Substitutions in a minibinder against an AMP-binding enzyme C-terminal domain

The target is an AMP-binding enzyme C-terminal domain-containing protein from Desulfallaceae.

Target sequence: MTDTLSPNTLVLQVRKMEKALITHPNVADAVVIPQHSPAGEQRIRAFVEPADPPPSAESILAHFKNDWPDIQVPVDIIFKSIPRTPSGKVIRQQLLDS

Starting binder: HNVSPAMMNILFYYFYYIDNSVEDLADRYLAKGRVSRGAMERLLREVEGMVDRKLSEYGVTEPEIRRNVKSMARAWAEYYVEENQ

Backbone model:
């Protein structure tokens, strides 16, 4: 019965997912961004800067499905450092250049 | 009446050009203290005006795109303020 998320719902959903990830003990930082899929489907990329010890991608995906069972779109987990300005804002060009 | 995946991608493509500007506007309000209901309403109007100006500068005329990007920016501004006060 559940369908494509509205634009407003998706924007807020990705922010809530970021918040949950940032509080995770194995996550040092996180940014969650929707992206184009090759097939035209909406996808979500979760960029995760791992702490020590790092989390597995499987544990992150399980966490998302447990806490947000209404997520309708695919989630990709990408481990990398999160580039931020001194004020703490994500530098999206540098994040996406990898 | 759903937004197609193709339209969703277009909406987020343009949203990425404005989201830092939304946060900058919200930060000006947050710098003045706790954001009241009236201040939030003024912030949201300022956000809509900024989005309209930027989308016009980018050559975006499609009403569906303009309407949705503004709505997304309003939702983001409201969430951002709530999370930072």
């Amino acid at each position: 019965m559940t369908d494509t998320l509205s634009p407003n719902t998706l924007v807020l959903q990705v922010r809530k997912m970021e918040k949950a990830l940032i509080t995770h003990p194995n996550v040092a930082d996180a940014v969650v961004i929707p992206q184009h899929s090759p097939a035209g489907e909406q996808r979500i990329r979760a960029f995760v800067e791992p702490a020590d010890p790092p989390p597995s991608a499987e544990s992150i995906l399980a966490h998302f499905k447990n806490d947000w069972p209404d997520i309708q779109v695919p989630v990709d987990i990408i481990f990398k450092s999160i580039p931020r300005t001194p004020s703490g804002k994500v530098i999206r060009q540098q994040l996406l250049d990898s | 009446h759903n937004v197609s995946p193709a339209m969703m991608n277009i909406l987020f493509y343009y949203f990425y050009y404005i989201d830092n500007s939304v946060e900058d506007l919200a930060d000006r309000y947050l710098a003045k203290g706790r954001v009241s209901r009236g201040a939030m309403e003024r912030l949201l109007r300022e956000v809509e005006g900024m989005v309209d100006r930027k989308l016009s500068e980018y050559g975006v005329t499609e009403p569906e795109i303009r309407r949705n990007v503004k709505s997304m920016a309003r939702a983001w501004a409201e969430y951002y303020v709530e999370e930072n006060q």

All structures and binding effects described here are computed predictions, and none has been measured.

Step 1. With the starting binder as the reference, what do N9S in helix 1 and M72Y in helix 3 do?

Result: The variant is a far poorer predicted binder. In the reference, binder N9 rests against target H36, while binder M72 contacts target P7 and V11 and has a backbone hydrogen bond with target N8. The variant cannot be placed reliably on the target. A rigid ring may not fit where methionine does, but neither substitution is tested alone.

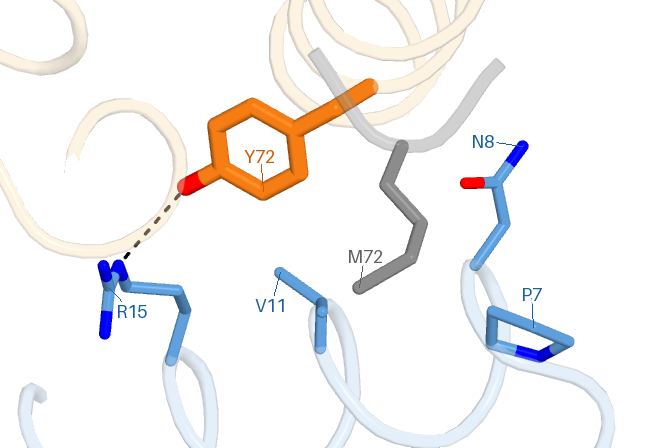
M72Y near target P7, N8, V11 and R15, with the old side chain gray, the new one orange and target residues blue. The close-ups each come from a single predicted structure, whose polar contacts are dashed; a bond that most other predictions lack is treated as absent in the text.

Step 2. How does W76Y in helix 3 fare?

Result: It is predicted to be helpful and joins the reference. Both rings lie against target R15, so the local contact does not explain the gain. Elsewhere, the binder's N-terminus picks up target D3 and V73, while binder N9 leaves target H36.

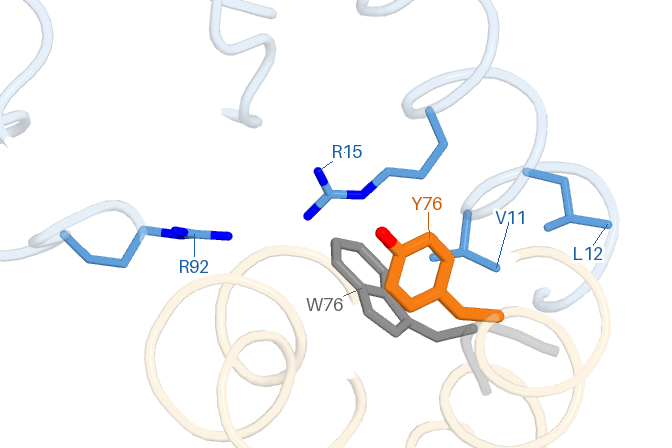
W76Y beside target V11, L12, R15 and R92.

Step 3. What happens with F15Y and D19E, both in helix 1?

Result: The pair is predicted to be very harmful. Binder F15 had nestled among target V11, V14, R15, I33 and P34, and binder D19 had formed salt bridges with target R15 and R92. No dependable binding arrangement emerges for the variant. A hydroxyl in a largely nonpolar site, a longer acid, or both could be responsible.

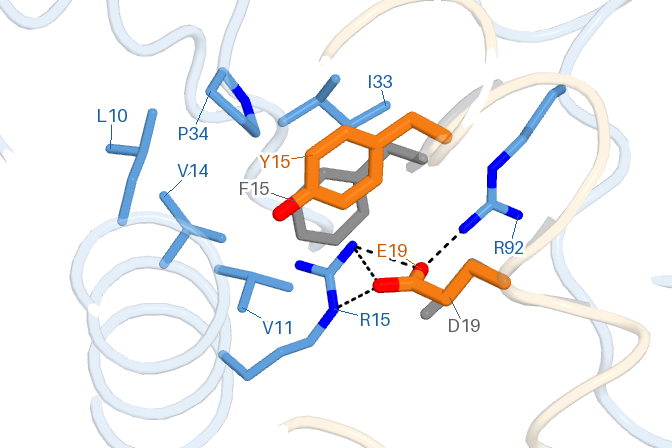
F15Y and D19E with target L10, V11, V14, R15, I33, P34 and R92.

Step 4. What about N2Y in the N-terminal loop with L11V in helix 1?

Result: This is a poorer predicted binder. Binder N2 had a backbone hydrogen bond with target D3, and binder L11 touched target L10, V11 and P34. Neither replacement keeps a stable contact, and the binder shifts. Valine is shorter and less suited to helices, though its share of the loss is unknown.

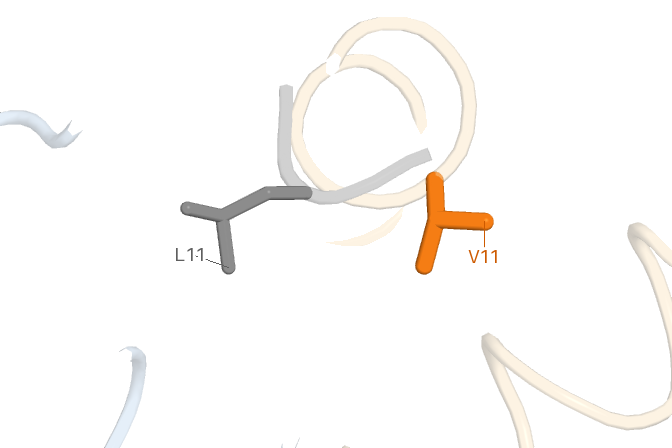
L11V, with the old binder overlaid on the new pose.

Step 5. What does F15A do on its own?

Result: It is predicted to be harmful. Alanine keeps none of the ring's contacts around target V11, V14, I33 and P34, and the binder settles differently. This suggests that the reference's present pose relies on nonpolar bulk here.

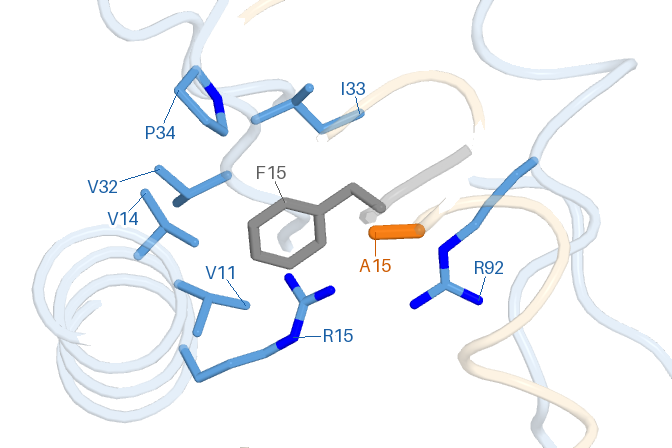
F15A with target V11, V14, R15, V32, I33, P34 and R92.

Step 6. How does Y13R in helix 1 compare?

Result: It gives a far better predicted binder and is carried forward with W76Y. The tyrosine had no lasting target contact, whereas arginine lies along target L96 and forms a salt bridge with target D97. Its long stem and positive tip seem to suit this nonpolar residue and neighboring acid. The whole binder also shifts, gaining contacts with target P7 and H36 and losing others at its N-terminus, so the benefit may not all be local.

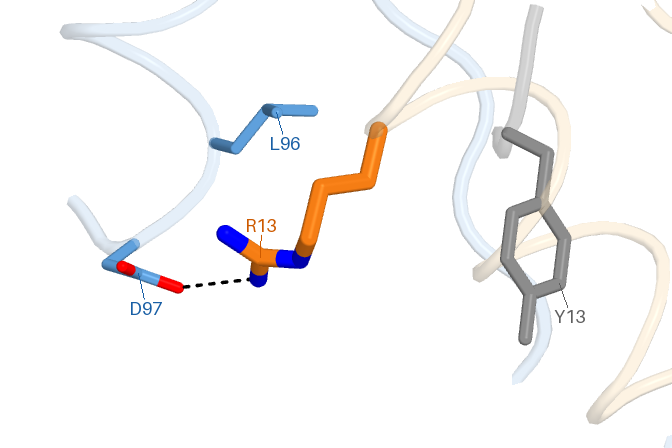
Y13R beside target L96 and D97.

Step 7. What is the effect of F15L in this reference?

Result: The substitution is predicted to be harmless, but is not kept. In the shifted pose, binder F15 touches only target V11, which leucine just grazes. The ring probably matters less now that it covers so little of the target.

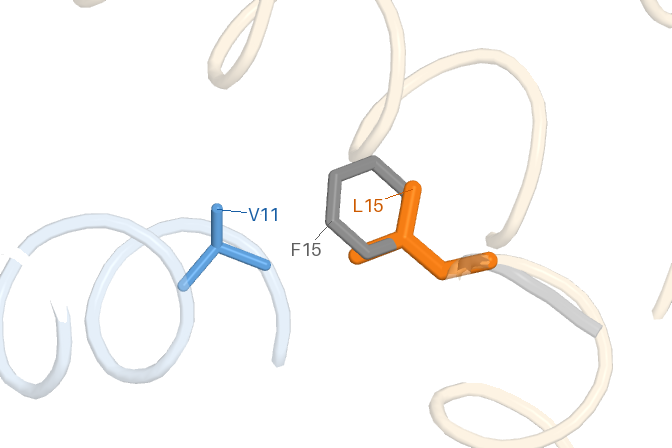
F15L beside target V11.

Step 8. What does D27E in helix 1 change?

Result: Predicted binding is about the same, and D27 stays. Either acid forms a salt bridge with target K89, whose flexible side chain can presumably accommodate the difference in length.

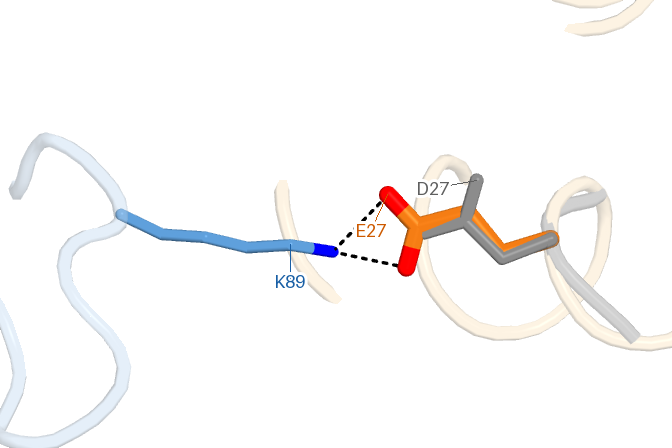
D27E beside target K89.

Step 9. And Y17H, in the same helix?

Result: The variant is a comparable predicted binder, so the reference stands. Histidine leans on target Q93 as tyrosine does, suggesting that the smaller ring suffices.

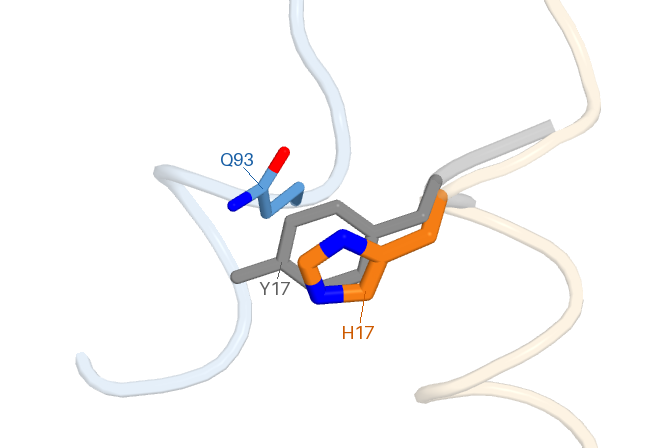
Y17H beside target Q93.

Step 10. How do F12W in helix 1 and N68M in helix 3 fare together?

Result: They make a far poorer predicted binder. Tryptophan keeps the phenylalanine's contacts with target L10, V11 and P34 and adds V14. Binder N68 had only brushed target P7 and N8, and methionine holds no contact. Binder R13 also loses target L96 and D97. The larger ring may displace helix 1, although N68M could contribute.

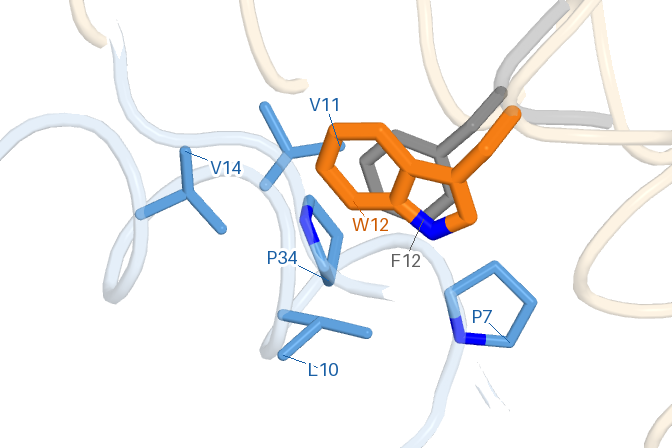
F12W among target P7, L10, V11, V14 and P34.

Step 11. What follows from M8W, early in helix 1?

Result: It is predicted to be harmful. Methionine sits against target P7, L10 and H36, and tryptophan retains these while adding target L5 and S6. The contacts do not explain the loss, though a flexible chain may fit this surface more comfortably.

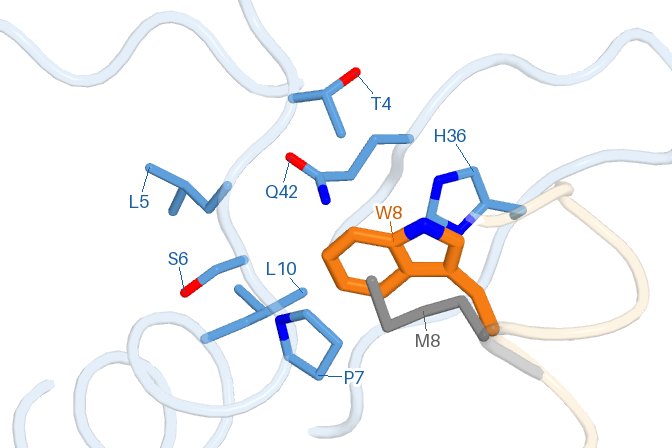
M8W with target T4, L5, S6, P7, L10, H36 and Q42.

Step 12. What do F12M and D19A do in helix 1?

Result: A poorer predicted binder comes out. Methionine preserves the contacts with target L10, V11 and P34, but alanine gives up the salt bridges to target R15 and R92. Binder E23 also loses its bridges to target R15 and K89. Reduced charge pairing is a plausible cause, but cannot be separated from F12M.

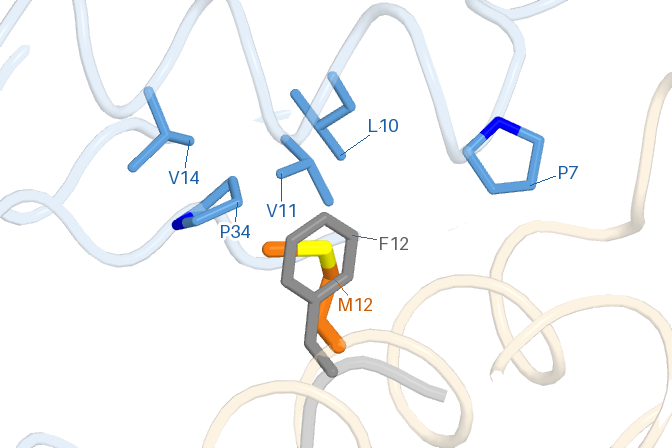
F12M among target P7, L10, V11, V14 and P34.

Step 13. What happens with Y76E and Y79R in helix 3?

Result: Together they are predicted to be harmful. Binder Y76 had touched target V11 and R15, hydrogen bonding to the latter, while glutamate offers only a salt bridge to that arginine. Binder Y79 had covered target L12, R15 and K16. Its replacement loses target K16 and brings positive charge near target R15 and K19. Repulsion and lost ring packing may outweigh the new bridge.

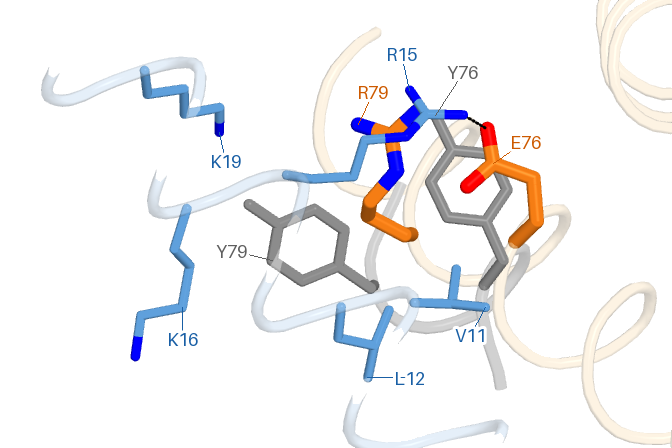
Y76E and Y79R with target V11, L12, R15, K16 and K19.

Step 14. What about Y76F and Y79F at the same positions?

Result: This pair is predicted to be harmless, and the reference keeps its tyrosines. Binder F76 stays against target R15, without the hydrogen bond or the contact with target V11. Binder F79 still covers target L12, R15 and K16. The rings appear to matter more than their hydroxyls.

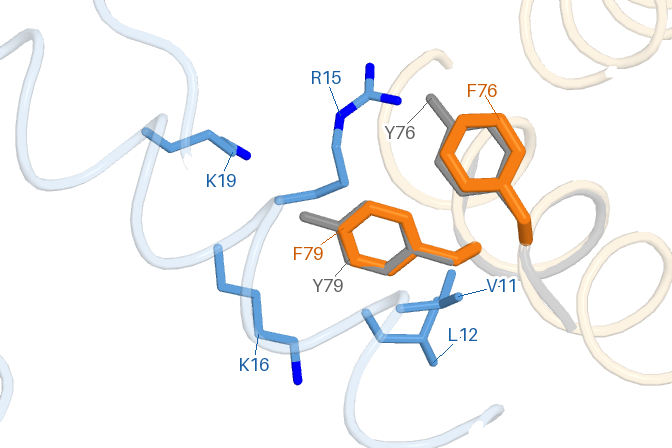
Y76F and Y79F with target V11, L12, R15, K16 and K19.

Step 15. How do N9F in helix 1 and E83D in helix 3 compare?

Result: Predicted binding hardly moves, and neither is adopted. Binder N9 hydrogen bonds to the backbone of target H36, a residue that phenylalanine merely skims, so that bond seems dispensable. The shorter acid at binder position 83 still pairs with target K19.

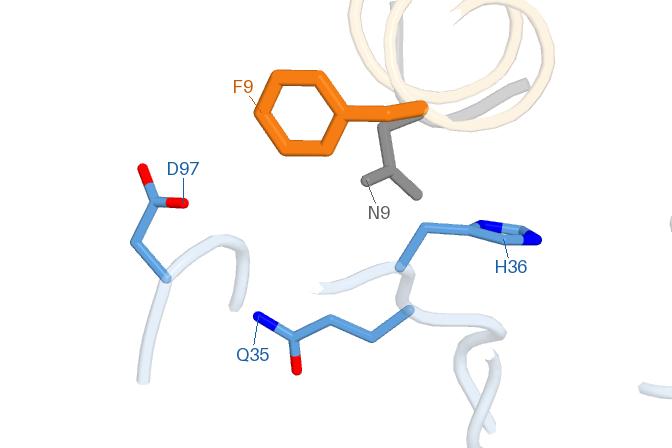
N9F near target Q35, H36 and D97.

Step 16. What does N2L do in the N-terminal loop?

Result: It is predicted to be neutral and is left out. Leucine turns a faint contact with target T4 into a fuller one, which apparently counts for little.

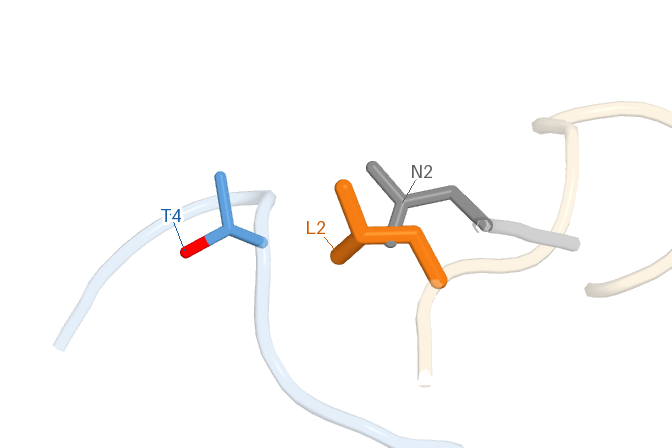
N2L beside target T4.

Step 17. What comes of P5S in helix 1 with M72Q in helix 3?

Result: The combination is predicted to be very harmful. Binder P5 had rested on target H36 and G40, whereas serine hydrogen bonds to that histidine. Glutamine puts a polar amide where methionine lay on target P7 and V11, bonding to the target backbone at P7, L10 and V11. Binder V3 and N9 lose contacts too. The new bonds may not repay the cost of taking polar groups out of water, though neither substitution is isolated.

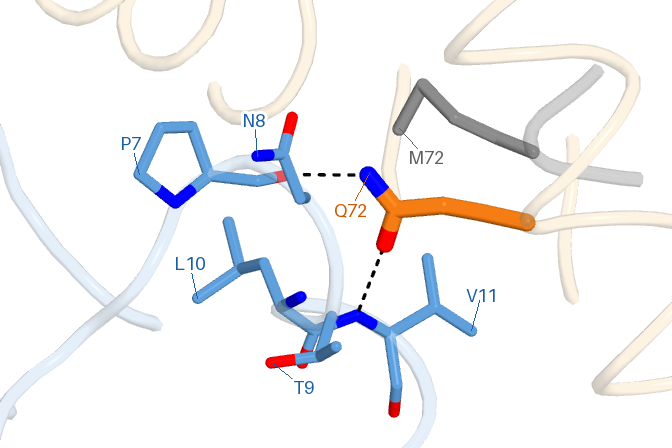
M72Q with target P7, N8, T9, L10 and V11.

Step 18. How do N9S and F12L fare in helix 1?

Result: The variant is a better predicted binder and becomes the reference. Serine keeps the hydrogen bond to the backbone of target H36 and reaches target P38. Leucine retains target L10 and P34 while trading V11 for H36. The smaller side chains may seat the helix better, even though binder D19 loses its bridge to target R92. The credit belongs to the pair, but the presence of N9S here points to M72Y as the likelier problem in step 1.

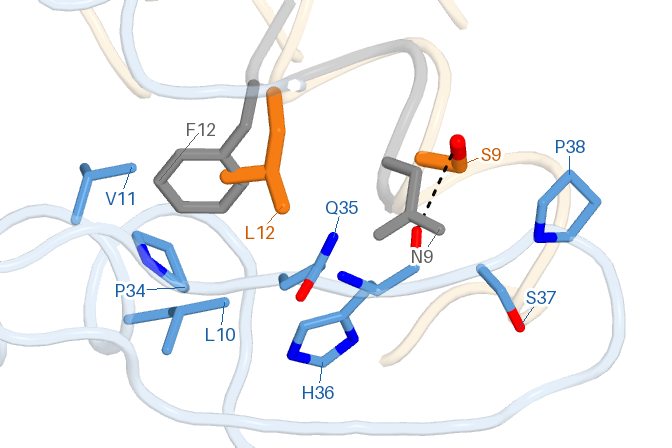
N9S and F12L with target L10, V11 and P34 through P38.

Step 19. What is the effect of N2H in the N-terminal loop?

Result: It is predicted to be harmless, and the reference is unchanged. Asparagine only grazes target T4, L5 and S6, and histidine makes no persistent contact, so there seems little to lose.

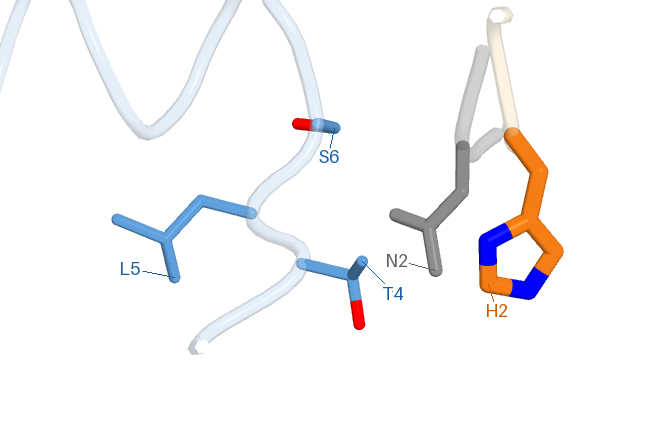
N2H near target T4, L5 and S6.

The best design overall comes from step 18. It carries N9S, F12L, Y13R and W76Y and is a far better predicted binder than the start.

Final binder: HNVSPAMMSILLRYFYYIDNSVEDLADRYLAKGRVSRGAMERLLREVEGMVDRKLSEYGVTEPEIRRNVKSMARAYAEYYVEENQ

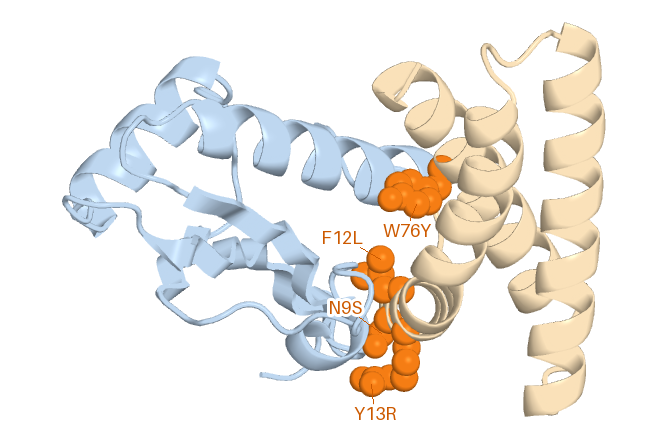
The final complex, with the target pale blue, the binder pale orange and side chains that differ from the start as orange spheres.

What does this target want from a binder? In helix 1, the predictions favor medium-sized nonpolar side chains, M8 and L12, against target P7, L10, P34 and H36, with serine at binder position 9 alongside. They strongly favor arginine at binder position 13, facing target D97. Binder acids E23, D24 and D27 pair with target K89, and either acid serves at 27.

In helix 3, they favor methionine at 72 near target P7 and N8, tyrosine or phenylalanine at 76 and 79 over target L12, R15 and K16, and either acid at 83 opposite target K19.

The predictions argue against tryptophan at binder positions 8 and 76, and against alanine at 15, at least in the earlier pose. Less certainly, because the substitutions come in pairs, they disfavor tryptophan at 12, tyrosine or glutamine at 72, charged residues at 76 and 79, and replacing binder L11 or D19.